# Designing a minibinder against an archaeal DUF5615 protein

The target is a DUF5615 domain-containing protein from Archaea, possibly a single domain of it.

Target sequence: MKFIADENVPLKAIEKLREDMDIKSVIEIKKGMRDLEIVKISSEEKAVIITFDKDFGRLATVSKVKPFGVILLRIQPKSIEYIYKYIKWLIKMNINFNGKLIIARENNIREIKIK

Starting minibinder: NERGLIPTERDERRLSPAERRQVARAVREMEAAEGAPDAEVRALIRRILRAARSEAALKILYFHVRMRFPDLPPGELRAIYREALRALRRRLRQ

All structures and effects on binding described here are computed predictions, not laboratory measurements.

Step 1. The first swaps, E9K+E12R, alter binder helix 1, where E9 forms salt bridges with target R105 and R110, and E12 hydrogen-bonds to target N107 and N108. The pair is predicted to impair binding severely relative to the parent (the best design so far, here the starting one) and is discarded. No reliable bound arrangement emerges. Positive charge facing the target's arginines is a likely cause, although either swap could be responsible.

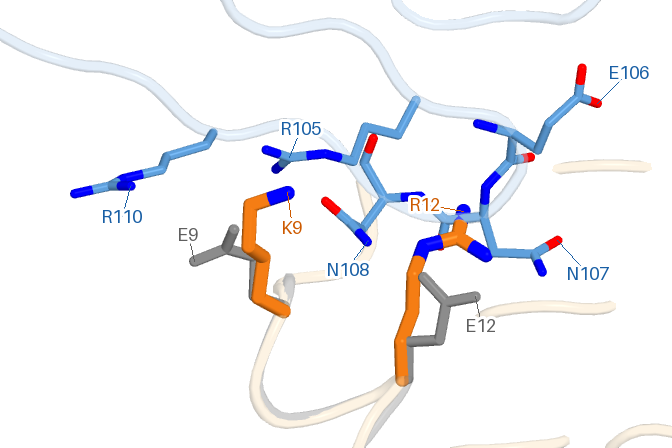
E9K+E12R laid onto the parent's pose near target R105, N107, N108 and R110, with old side chains gray, new ones orange and target residues blue. Here and below, any dashes link polar atoms that lie close in one sampled model; the text counts only contacts that most of the models share.

Step 2. P70V replaces a binder loop proline that has no steady contact with the target. The swap is predicted to improve binding, and this design becomes the parent. V70 rests against target K85, K88 and W89, and its backbone hydrogen-bonds to K92. Nearby, binder D71 gains a salt bridge with target K88 and the backbone of binder R68 bonds to K85, while binder E9 loses its bridge to R110. Removing the proline ring probably lets the loop settle against the target helix, where valine suits the tryptophan and the lysines' hydrocarbon stems.

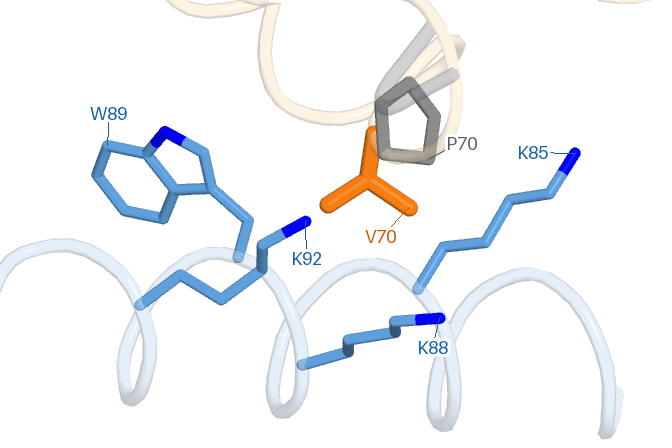
P70V beside target K85, K88, W89 and K92.

Step 3. P7V+F63Y changes separate parts of the binder. Loop residue P7 lies against target N107 and N108 and makes a backbone hydrogen bond with I109, while F63, in helix 4, contacts target Y86, W89, E106 and N107. Predicted binding is greatly impaired, so the parent stays. The variant cannot be placed with confidence. Losing proline may loosen the loop, or the added hydroxyl may fit poorly among the target's aromatic rings.

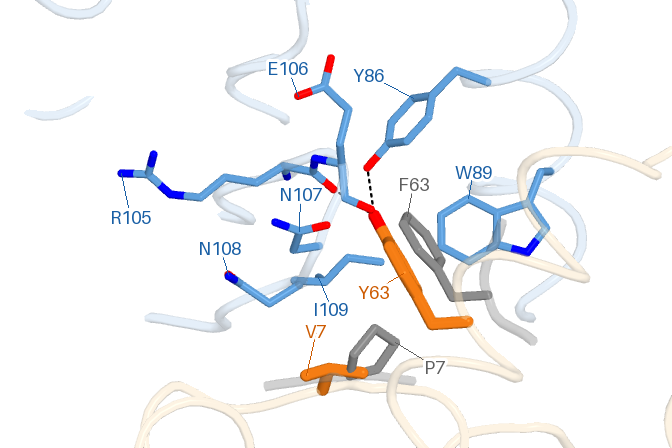
P7V+F63Y with target Y86, W89, N107, N108 and I109.

Step 4. In binder helix 4, I60Y replaces an isoleucine that leans on target N107. This swap is predicted to impair binding sharply and is dropped. No dependable complex is found. Binder E12, F63 and H64 also gather around N107, so there may be too little room for a tyrosine ring.

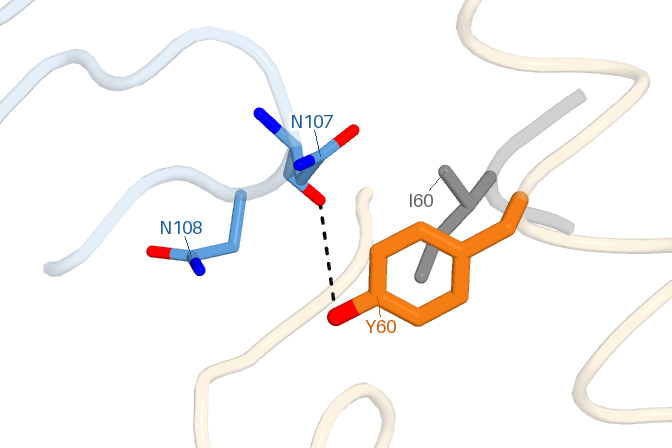
I60Y next to target N107 and N108.

Step 5. R3T shortens a residue in the binder's N-terminal loop, where R3 sits near the similarly charged target K100. Predicted binding is essentially unchanged, and the parent is kept. T3 only grazes target M93. Any relief of repulsion brings no evident benefit, suggesting that the arginine matters little either way.

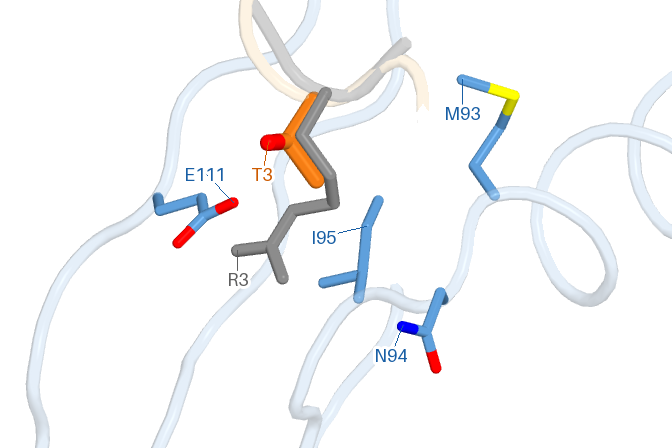
R3T near target M93, N94, I95 and E111.

Step 6. Farther along that loop, I6H replaces an isoleucine nestled among target W89, M93, I95 and I109. The swap is rejected, as it is predicted to impair binding heavily. H6 still meets M93 and I109 and hydrogen-bonds to the I109 backbone, but it loses W89 and I95. The backbone bonds from binder R68 and V70 to the target helix also disappear. A new hydrogen bond seems poor compensation for putting a polar ring into a hydrophobic patch.

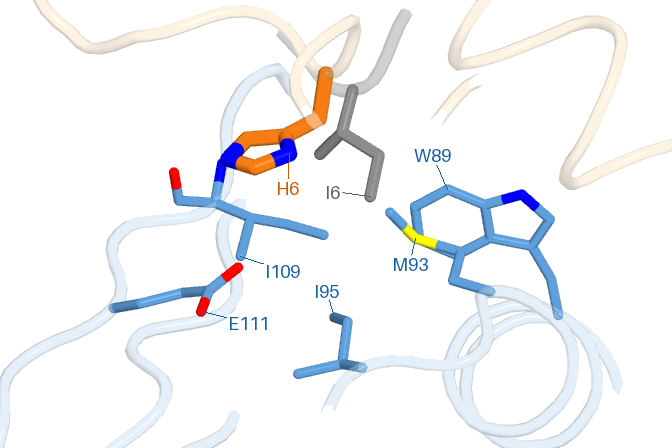
I6H among target W89, M93, I95 and I109.

Step 7. R3H+T8V alters the same binder loop, with R3 near target K100 and T8 brushing target N108 and I109. Together the swaps are predicted to impair binding severely, and neither is kept. The model gives no trustworthy placement. Step 5 shows that R3 can be replaced, which casts some suspicion on T8V, but the sparse contacts do not explain so large an effect.

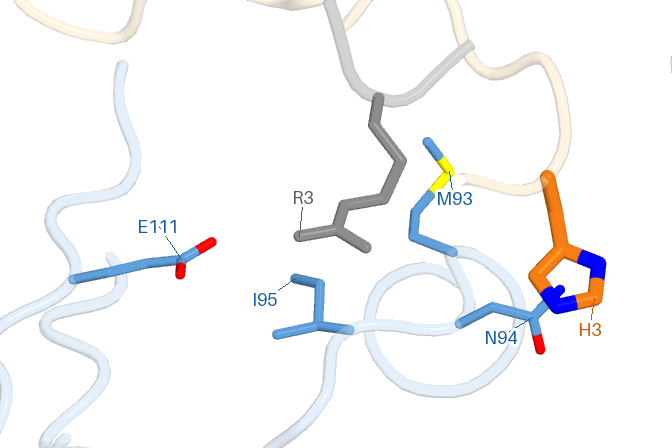
R3H, from R3H+T8V, laid onto the parent's pose near target M93, N94, I95 and E111.

Step 8. F63M+R68H falls in binder helix 4. F63 contacts target Y86, W89, E106 and N107, while R68 lies against target Y82, bonds through its backbone to K85 and sits near the positive K78. The combination is predicted to improve binding and becomes the parent. M63 retains Y86, W89 and N107, and H68 keeps the backbone bond while giving up Y82 and the approach to K78. Flexible methionine may fit the aromatic surface better, or the mostly neutral histidine may ease repulsion; their contributions cannot be separated.

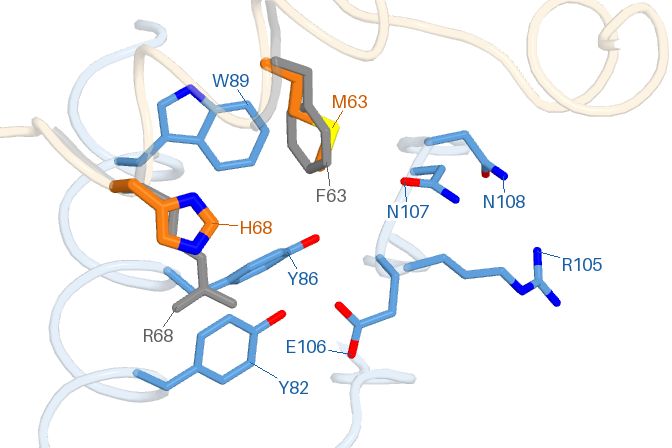
F63M+R68H with target Y82, Y86, W89, E106 and N107.

Step 9. R66V changes a helix 4 residue of the binder that only skims target W89 and M93. The model predicts impaired binding, so R66 remains. V66 sits against W89, but binder H68 loses its backbone bond to target K85, V70 loses K88 and P7 loses N107. The added hydrophobic contact may come at the price of shifting its neighbours.

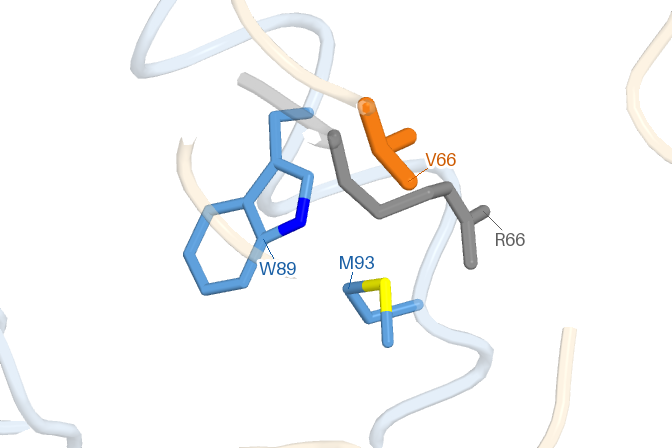
R66V beside target W89 and M93.

Step 10. E2K+E9H removes negative charge from the binder. Loop residue E2 lightly touches target M93, whereas E9 forms a salt bridge with target R105 and lies along R110. A large impairment of binding is predicted, and the pair is set aside. No convincing bound structure results. As in step 1, the acid at position 9 is gone, making it the likelier cause, though a second swap again clouds the comparison.

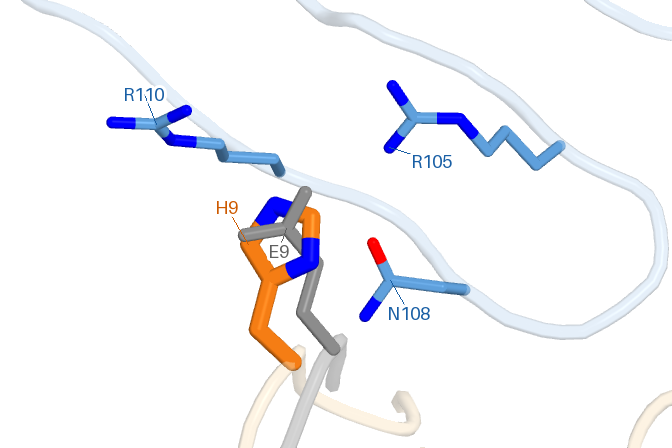
E9H, from E2K+E9H, near target R105, N108 and R110.

Step 11. V23A trims a residue in binder helix 2 that has only a glancing contact with target N107. The swap is predicted to leave binding about the same and is not adopted. A23 has no steady target contact, so the valine's touch probably contributes little.

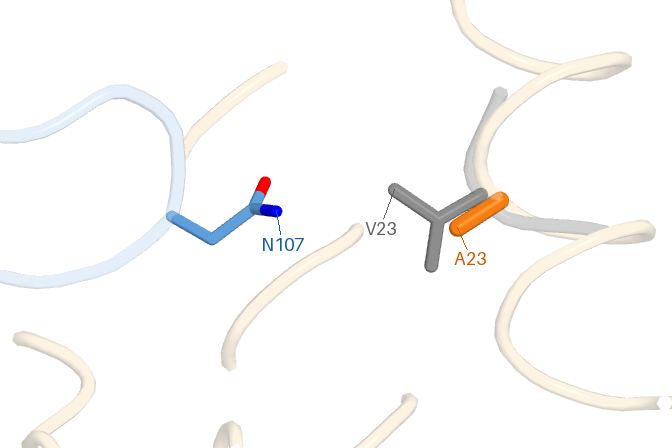
V23A near target N107.

Step 12. R66F puts an aromatic ring where binder R66 grazes target W89 and M93. It is predicted to impair binding, and the parent stands. F66 spreads over target W89, K92 and M93, but binder V70 loses W89 and H68 again loses its backbone bond to K85. As with valine, a hydrophobic side chain here seems to disturb more useful contacts nearby.

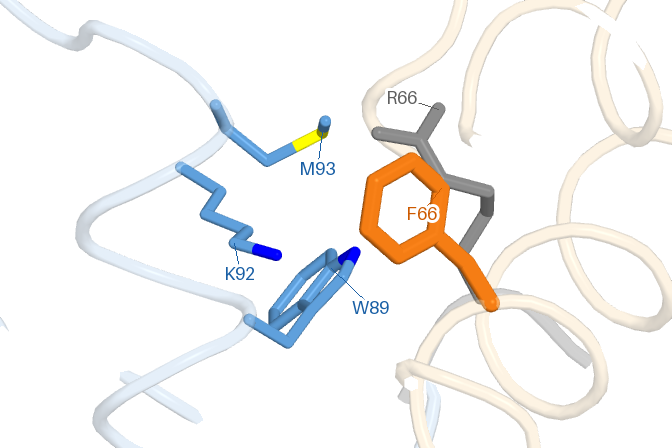
R66F against target W89, K92 and M93.

Step 13. R66S+H68K replaces binder R66, at the edge of target W89 and M93, and H68, whose backbone bonds to target K85. No appreciable change in binding is predicted, so the parent is retained. S66 hydrogen-bonds to W89, and K68 preserves the backbone bond but brings positive charge near K85. Binder E31 and E34, in helix 2, lose their salt bridges with target K78 and K85. The gains and losses may roughly cancel.

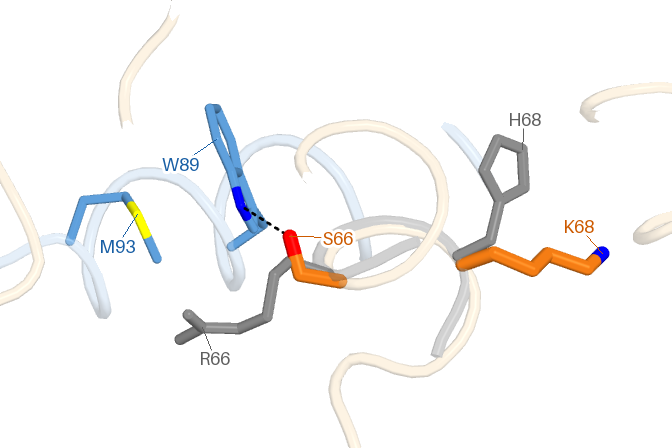
R66S+H68K with target W89 and M93.

Step 14. R66F+V70P replaces binder R66, which skims target W89 and M93, and restores proline at V70, which contacts target K88 and W89 and bonds to K92. This variant is predicted to impair binding and goes no further. F66 covers W89 and M93, but P70 merely brushes K92, and the links from binder H68 to K85 and D71 to K88 vanish. R66F is already unfavorable alone, so proline's share is uncertain, though the loop's withdrawal agrees with step 2.

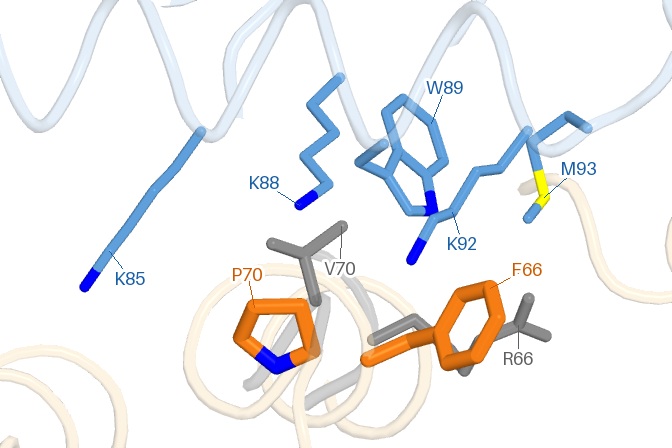
R66F+V70P along target K85, K88, W89, K92 and M93.

Step 15. R66Q+M67R changes neighbours in binder helix 4. R66 lightly meets target W89 and M93, and M67 sits among target Y82, K85, Y86 and W89. Predicted binding holds roughly level, and the parent is unchanged. Q66 hydrogen-bonds to W89. R67 lies along Y86 and W89, hydrogen-bonds to Y82 and forms a salt bridge with target E106, while binder E34 loses its bridge to K85. Arginine's long stem may stand in for methionine, with its charged tip finding polar partners.

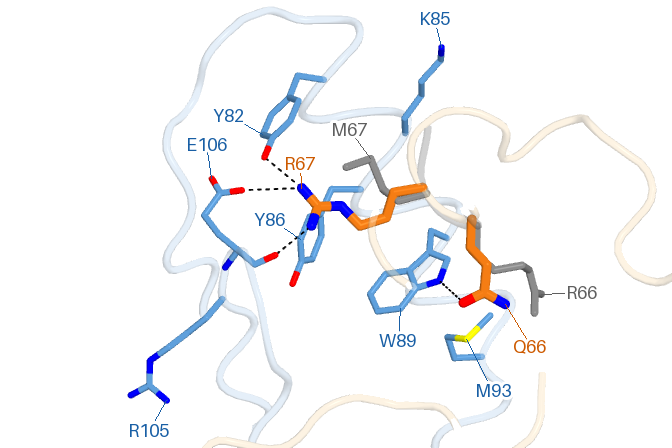
R66Q+M67R with target Y82, K85, Y86, W89 and E106.

Step 16. Also in binder helix 4, L61A+M67I replaces L61, which has no steady target contact, and M67, which rests on target Y82, K85, Y86 and W89. The pair is predicted to improve binding and is carried forward as the parent. A61 stays clear of the target, and I67 keeps methionine's partners. Binder E2, R66 and H68 now settle against target M93, W89 and Y82, respectively, while P7 loses N107. The stiffer isoleucine may seat the helix better, but alanine could also help by adjusting the binder's own packing.

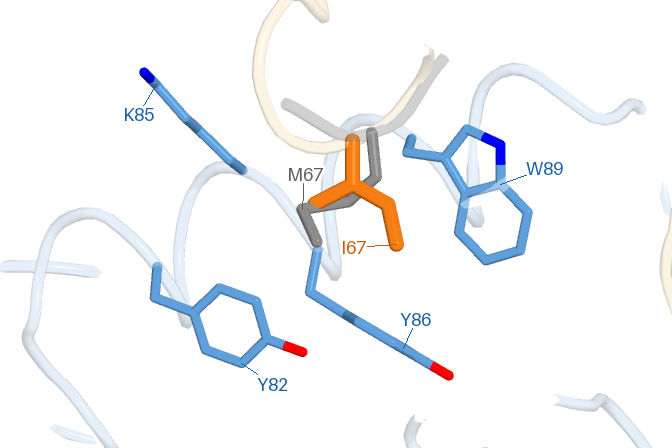
M67I, from L61A+M67I, among target Y82, K85, Y86 and W89.

Step 17. R3Y+E9D replaces binder R3, which here forms a salt bridge with target E111 near K100, and shortens E9, which pairs with target R105 and R110. The predicted effect on binding is negligible, and the swaps are not kept. Y3 lies against target I95 and hydrogen-bonds to E111, while D9 preserves the salt bridges. Alongside steps 1 and 10, this suggests that charge matters more than length at position 9.

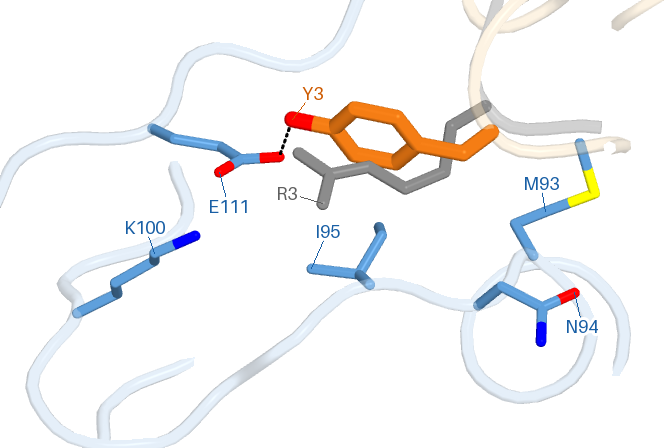
R3Y, from R3Y+E9D, near target I95, K100 and E111.

The best design comes from step 16 and carries L61A+F63M+M67I+R68H+P70V. Its interface is modelled with confidence, and it is predicted to bind far better than the starting design.

Final minibinder: NERGLIPTERDERRLSPAERRQVARAVREMEAAEGAPDAEVRALIRRILRAARSEAALKIAYMHVRIHFVDLPPGELRAIYREALRALRRRLRQ

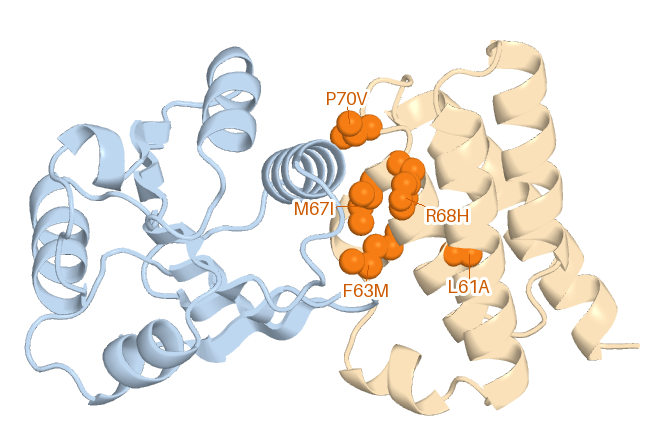
The final complex, with the target pale blue, the binder pale orange and side chains that differ from the start shown as orange spheres.

The predictions favor a binder that covers the target's hydrophobic surface with moderately sized nonpolar side chains. Binder I6 meets target M93, I95 and I109, M63 and I67 cover the aromatic patch of Y82, Y86 and W89, and V70 holds the adjoining loop against K85, K88 and W89. Of these, only positions 6 and 70 are tested alone.

Around that core, the predictions favor an acid at binder position 9 facing target R105 and R110. The best design also keeps binder E31, E34 and D71 opposite target K78, K85 and K88, a mostly neutral H68, the backbone pairing of P7 with target I109, and E12, I60 and H64 around target N107. Binder positions 3 and 23 allow some variation, and position 66 appears to suit polar side chains.

The choices to avoid are histidine at binder position 6, tyrosine at 60, valine or phenylalanine at 66 and proline at 70. Loss of the acid at 9 also looks costly, although that evidence comes only from paired swaps, as do the warnings against P7V+F63Y and R3H+T8V.